# Minibinder variants against a Bacteroidota four helix bundle protein

The binder covered a mostly helical surface on a four helix bundle protein from Bacteroidota, where tryptophan, leucine, alanine and phenylalanine lay among charged side chains. All structures and binding outcomes here came from a prediction model, and none was measured in an experiment.

Target sequence: MAFSNFKKWAAYAKSFKLATDIFRLSISFPKEEKYSLTDQVRRSSRSVCANLAEAFWKRRYPKHFVSKLTDCAGENAETQVWLDFALQSGYITEESHNALTRQAEEVGRLLTWMMNNPQQFELRK

Starting binder, 64 residues: MSDREFDSLIDAAANLASMFGTDEEAEEASALADRAWSGPISPEERDELIRRARAVRERVRRSR

Folding the sequences together gives this model.
């Protein structure tokens, strides 16, 4: 249906892949992190997807749309912070960190374009 | 074309094709973005990416 097209959005597809890659990698994180770093990075990366879905339904109101996309950008930045801690703590390799960071940067670029071009998403009232 | 204009073109193609394009257009625009981000680009490859991104964006614009 046209009203659920947010799943086709480049930003959604890329953030969903990033979140699922993070989930898979975080299975090996120490159990001591279960309710801290692991929980936080899974939550923040998944929240990008959830907030994109909310932004889709706010397209009628460009200021609300952009505000929700700012939330997406914030969660995406938070995800990168947790990935940096995972690297520093020795839970992921430099190669994995680089790959995940490139994915997060791509999500950020796509979100930035959306925030700068809200008119492309407008619906007629 | 400046680096800023290039990035904007690539990002526009990826977003617009995913929103309004066919599955094939979305996949092409995604591949252009993946290449643009993966490392250094020769001037010849950059020109090709520009041509392809412009074509996808225009095709999607006309079908809206």
């Amino acid at each position: 249906m046209a009203f659920s097209n947010f799943k086709k959005w480049a930003a959604y597809a890329k953030s969903f892949k990033l979140a699922t890659d993070i989930f898979r990698l975080s299975i090996s994180f120490p159990k001591e992190e279960k309710y801290s770093l692991t929980d936080q990075v899974r939550r923040s990366s998944r929240s990008v997807c959830a907030n994109l879905a909310e932004a889709f339904w706010k397209r009628r109101y460009p200021k609300h749309f952009v505000s929700k996309l700012t939330d997406c950008a914030g969660e995406n930045a938070e995800t990168q912070v947790w990935l940096d801690f995972a690297l520093q703590s020795g839970y992921i390799t430099e190669e994995s960190h680089n790959a995940l960071t490139r994915q997060a940067e791509e999500v950020g670029r796509l979100l930035t374009w959306m925030m700068n071009n809200p008119q492309q998403f407008e619906l007629r009232k | 074309m400046s680096d800023r204009e290039f990035d904007s073109l690539i990002d526009a193609a990826a977003n617009l094709a995913s929103m309004f394009g066919t599955d094939e257009e979305a996949e092409e625009a995604s591949a252009l973005a993946d290449r643009a981000w993966s490392g250094p680009i020769s001037p010849e490859e950059r020109d090709e990416l520009i041509r392809r991104a412009r074509a996808v964006r225009e095709r999607v614009r006309r079908s809206r």

The binder's first helix ran across target R109, W113, Q120 and F121 and also reached W9 and A10. Its second helix met target K8, K14, E106 and R109. Each mutant was made from, and compared with, the current lead, meaning the best design up to that point.

## 1. L16→D

Binder L16, in the first helix, rested against target W113 and Q120. With aspartate there, the mutant ranked far worse than the starting design. The model could not place it reliably on the target, probably because a short, charged side chain made a poor cover for the tryptophan ring.

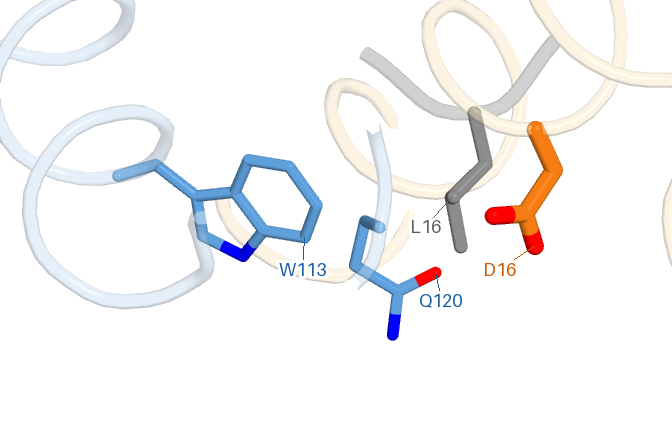
L16→D beside target W113 and Q120, with the old side chain in gray, the new one in orange and target residues in blue. Here and below, any dashes link polar atoms that lie close in one sampled model; only those that persist from model to model count as bonds in the text.

## 2. L16→V

Valine replaced the same leucine next to target W113 and Q120. By the model, this mutant was much less likely to bind, and no dependable pose emerged. Hydrophobic character alone seemed insufficient: valine has a shorter reach than leucine and is less suited to a helix.

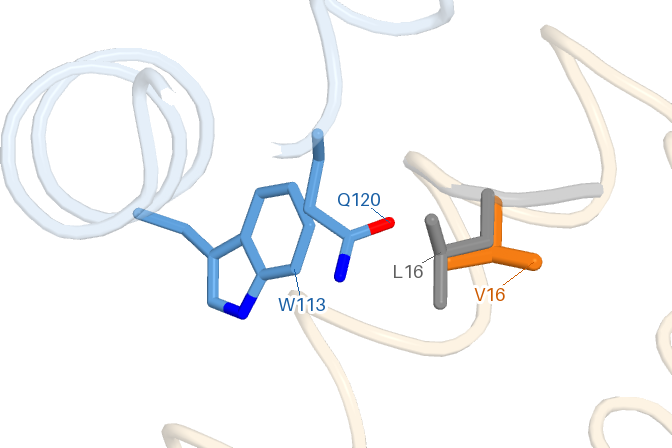
L16→V with target W113 and Q120.

## 3. S18→D

Binder S18, also in the first helix, touched target W9 and A10 and hydrogen-bonded to the A10 backbone. Aspartate ranked far worse, leaving the binder's position uncertain. A carboxylate is larger than a hydroxyl and cannot donate a hydrogen bond, either of which may have mattered so near the target's main chain.

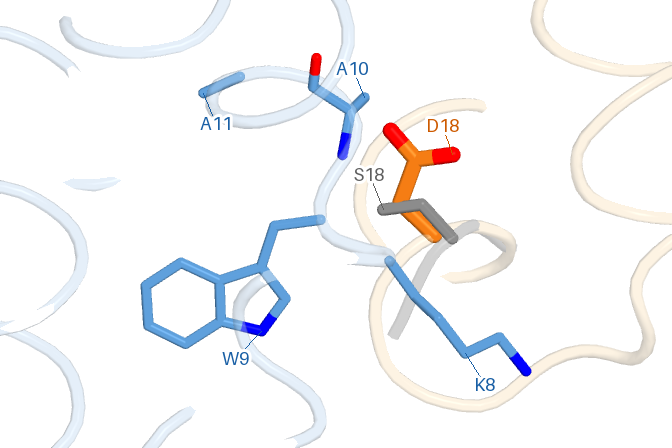
S18→D laid onto the earlier design's pose, with target K8, W9, A10 and A11.

## 4. A12→S

This substitution added a hydroxyl to binder A12, whose methyl group lay against target W113. The ranking was essentially unchanged, and alanine was kept. Serine made the same contact, suggesting that a little polarity was tolerable in a side chain that stayed small.

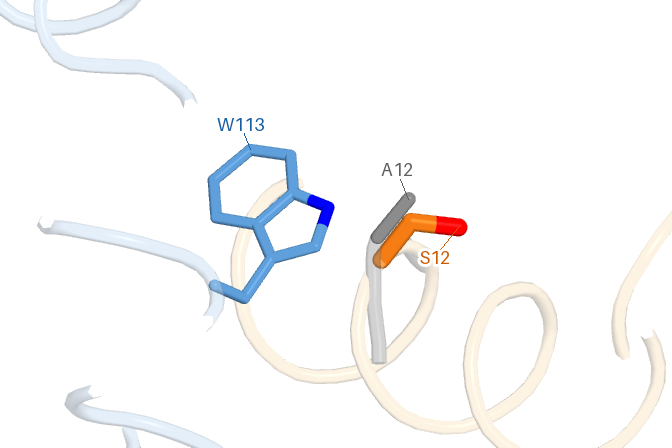
A12→S with target W113.

## 5. A12→L

The same alanine facing target W113 became leucine. Predicted binding was far less likely, and the model found no convincing arrangement of the two chains. Given the serine result, the likely cause was bulk where the first helix passed close to the ring.

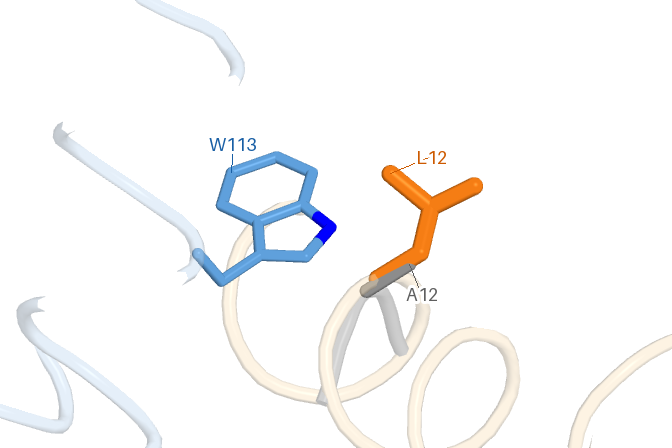
A12→L superimposed on the earlier design's pose, beside target W113.

## 6. L16→Y

Tyrosine put an aromatic ring where binder L16 had met target W113 and Q120. It ranked far worse, so the starting design remained the current lead. There was no trustworthy complex to inspect, but the larger, rigid side chain may not have fitted the space that leucine filled.

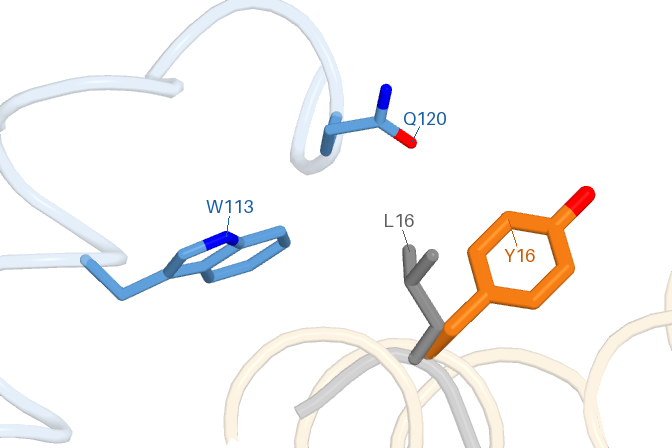
L16→Y with target W113 and Q120.

## 7. A14→H

Binder A14, in the first helix, only grazed target A10 and L110. The histidine mutant ranked better and became the current lead. Its ring lay against target A10, K14 and L110, plausibly filling space that alanine had left open with a group polar enough for the charged surroundings. The gain came despite the loss of binder D7's salt bridge to target R109 and binder S30's hydrogen bond to target K14.

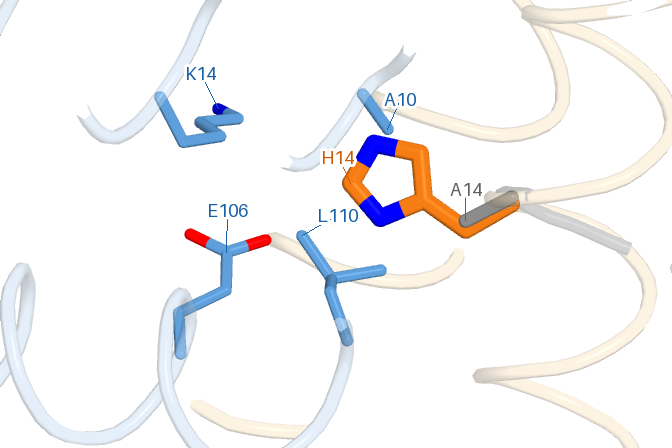
A14→H with target A10, K14, E106 and L110.

## 8. S18→E

In the lead carrying H14, binder S18 still touched target W9 and A10 and bonded to the A10 backbone. Glutamate ranked far worse and gave no reliable pose. Its extra length did not rescue an acidic group here, consistent with a site too tight for much more than serine.

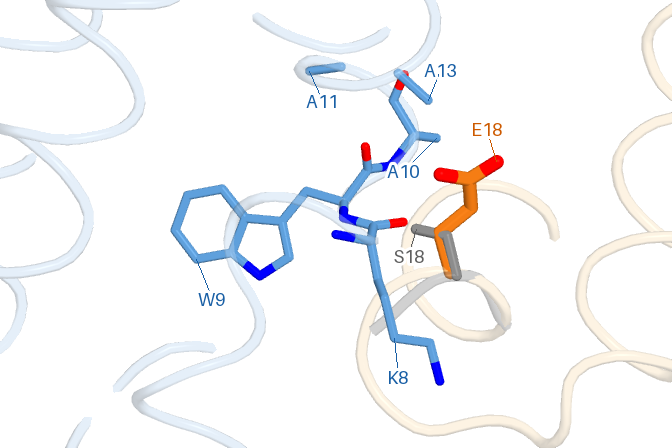
S18→E laid onto the earlier design's pose, with target K8, W9, A10, A11 and A13.

## 9. L16→D

Aspartate was substituted for binder L16, the neighbor of target W113 and Q120, this time with binder H14 present. The model judged binding much less likely and could not settle on a placement. The histidine's added contacts apparently did not compensate for losing the leucine.

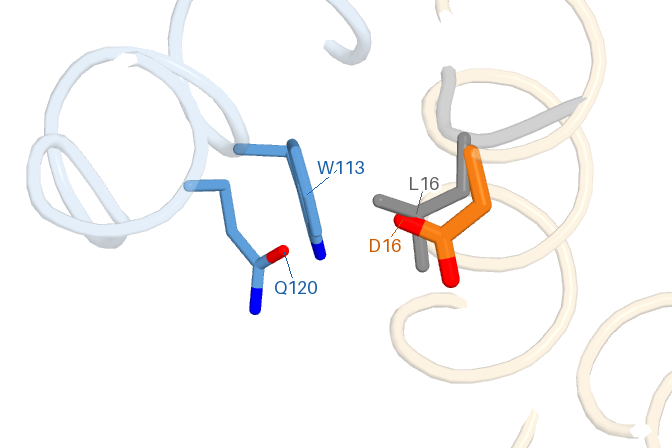
L16→D overlaid on the earlier design's pose, with target W113 and Q120.

## 10. H14→M

Binder H14, which contacted target A10, K14 and L110, was changed to methionine. This mutant ranked far worse than the current lead. Its pose was too uncertain for contacts to explain why, though the position may have needed a polar, hydrogen-bonding group as well as size.

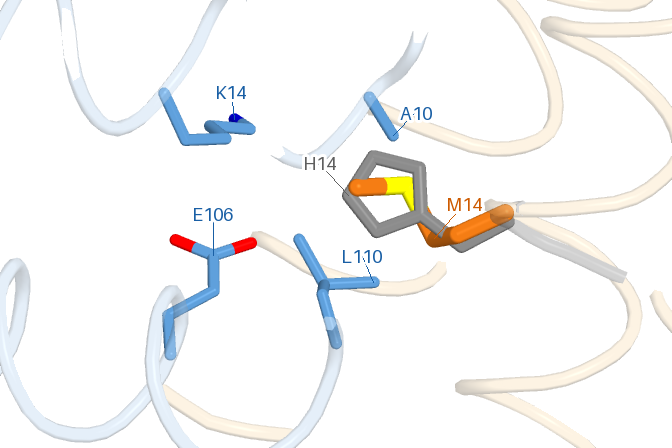
H14→M with target A10, K14, E106 and L110.

## 11. D11→L

Binder D11 sat in the first helix against target R109 and W113. Leucine ranked worse and was not carried forward. It kept both contacts and added target L110, while binder S30 regained its hydrogen bond to target K14. These gains did not account for the decline; one possibility is that the bulkier side chain disturbed how the helix was seated.

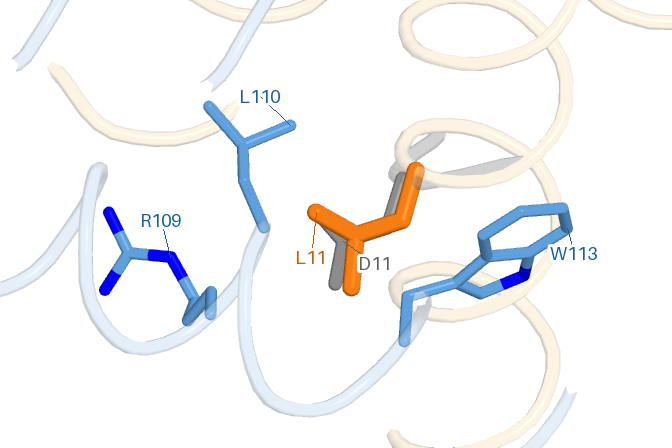
D11→L with target R109, L110 and W113.

## 12. N15→Q

In the current lead, binder N15 hydrogen-bonded to the backbone of target L110 and leaned on W113. Lengthening it to glutamine made binding far less likely, by the model, and no well-defined complex resulted. Both residues carry an amide, so the extra methylene probably pushed that group out of position for the backbone bond.

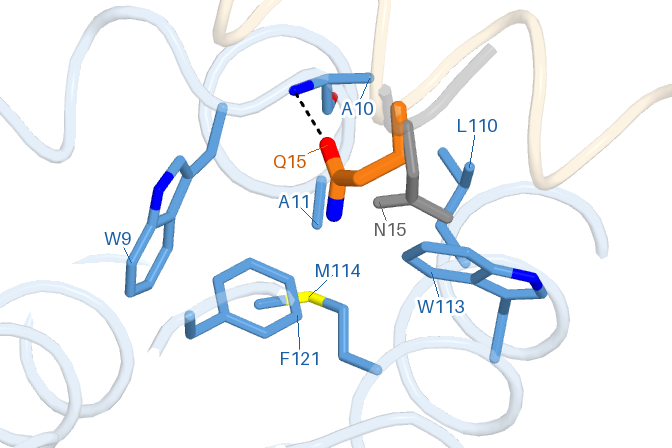
N15→Q with target W9, A10, A11, L110, W113, M114 and F121.

## 13. S18→D

Aspartate replaced binder S18, beside target W9 and A10, now in the design containing H14. The mutant ranked far worse and could not be placed with confidence. The same outcome in both backgrounds pointed to a local problem, perhaps the loss of serine's bond to the target A10 backbone.

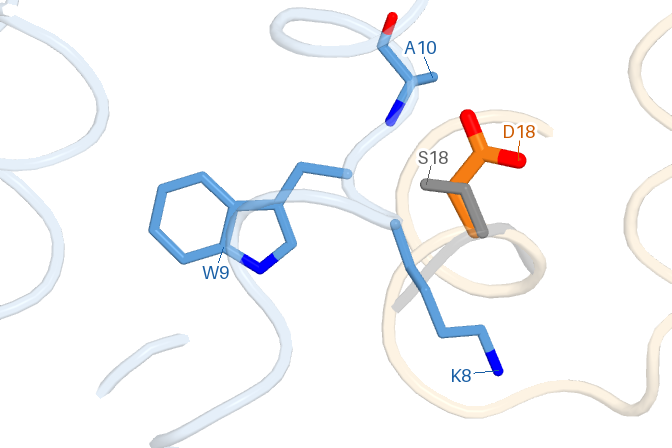
S18→D superimposed on the earlier design's pose, with target K8, W9 and A10.

## 14. S18→Q

Glutamine brought a neutral amide to the spot where binder S18 met target W9 and A10. It ranked far below the current lead, with no credible pose. Negative charge was therefore unlikely to be the whole explanation for the aspartate and glutamate results.

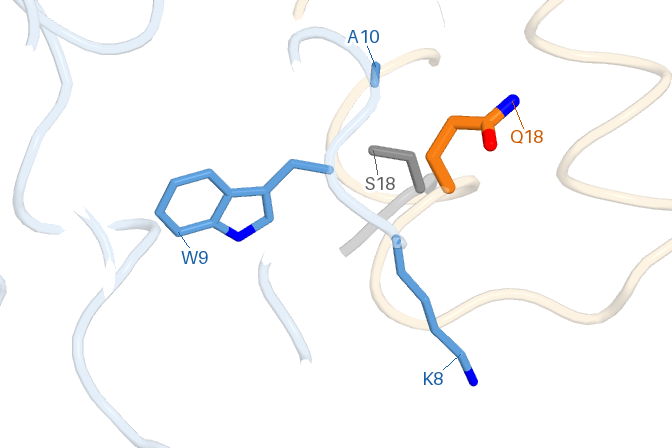
S18→Q with target K8, W9 and A10.

## 15. S18→N

Asparagine, a shorter amide, took the place of binder S18 and its hydroxyl bond to the target A10 backbone. The model rated it much less likely to bind and left its placement unresolved. Every replacement tried here was larger than serine, making lack of room the simplest inference.

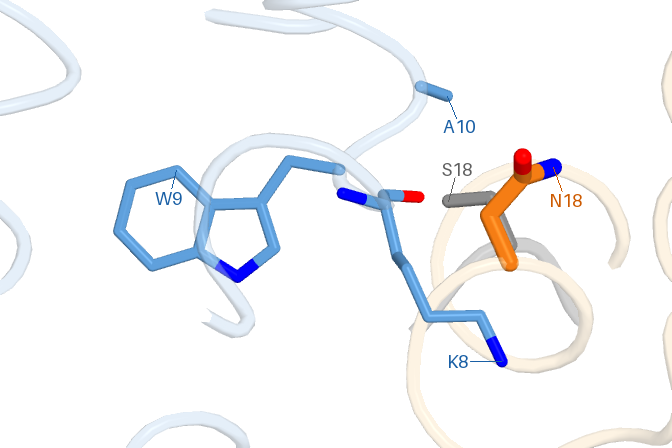
S18→N with target K8, W9 and A10.

## 16. D11→A

Binder D11, lying against target R109 and W113, was trimmed to alanine. The mutant ranked better, and A11 joined H14 in the current lead. Alanine touched only target W113, while binder D7 came against target R109 and recovered its salt bridge. Since leucine had also removed the charge yet ranked worse, small size was the likelier benefit, perhaps giving that arginine room to pair with binder D7.

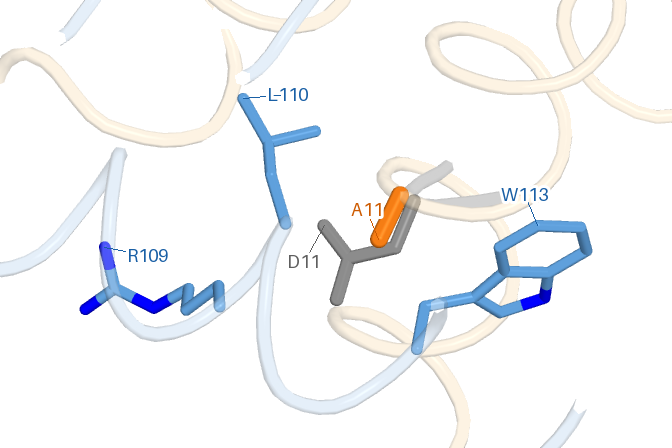
D11→A with target R109, L110 and W113.

## 17. H14→R

Arginine replaced binder H14, whose ring contacted target A10, K14 and L110. By the model, this mutant was more likely to bind, and it became the current lead. Arginine stayed against target A10 and L110 but not K14, and binder S18 lost its packing against target W9 and A10 while still bonding to the backbone.

The contacts alone did not explain the gain. Arginine and histidine both have polar nitrogen groups that methionine lacks, and a positive charge may have suited nearby target E106, although no salt bridge between them appeared.

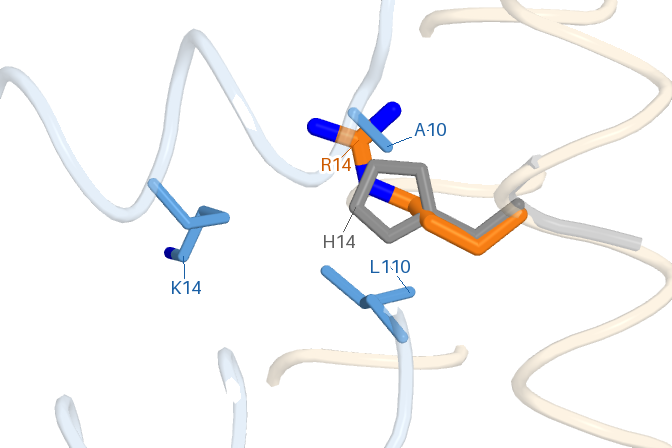
H14→R with target A10, K14 and L110.

## 18. W37→L

Binder W37, in the second helix, spanned target E106, R109 and L110. Leucine ranked far worse, so tryptophan stayed. The model offered no secure pose, presumably because leucine could not match the broad ring in covering target L110 and the nonpolar stems of its charged neighbors.

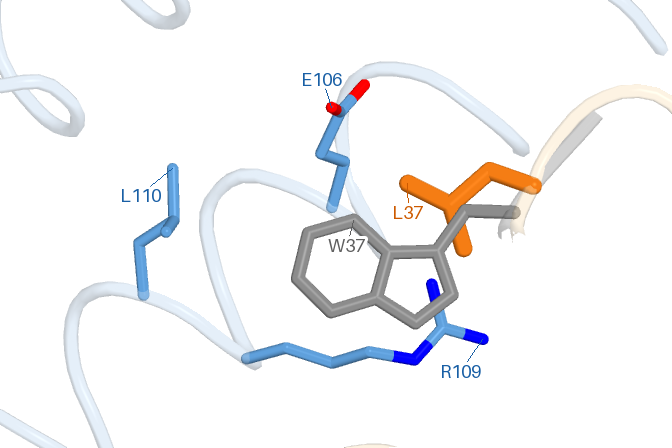
W37→L laid onto the earlier design's pose, with target E106, R109 and L110.

## The final design and the target's preferences

The best design was mutant 17, which differed from the start by D11→A + A14→R. It ranked far better than the starting design, and its interface was predicted with confidence.

Final sequence: MSDREFDSLIAAARNLASMFGTDEEAEEASALADRAWSGPISPEERDELIRRARAVRERVRRSR

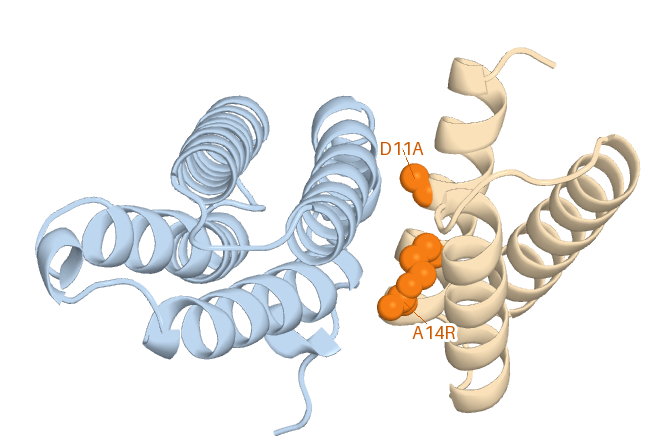
The whole final complex, with the target in pale blue, the binder in pale orange and the side chains of D11→A + A14→R as orange spheres.

The predictions favored a first helix fitted closely around target W113. That meant alanine at binder position 11, alanine or serine at 12, asparagine at 15 to reach the target L110 backbone, and leucine at 16. Binder position 14 did best with a large side chain bearing polar nitrogens over target A10 and L110, with arginine ahead of histidine. At binder position 18 they favored serine, which in the final complex bonded to the backbone of target K8 and A10. On the second helix, they favored tryptophan at 37, across target E106, R109 and L110.

Around this core, binder D7 and D34 formed salt bridges with target R109 and K14, respectively. Binder M19 lay against target F121, and binder R64 hydrogen-bonded to target Q120. Binder D34 also sat near the like charge of target E106. None of these positions was varied, so their importance remained untested.

The substitutions to avoid, by the model, were leucine at binder positions 11, 12 or 37, methionine at 14, glutamine at 15, aspartate, valine or tyrosine at 16, and any acid or amide at 18. Overall, the predictions favored small side chains where the helix approached the target closely, and a larger, polar one where alanine had barely reached it.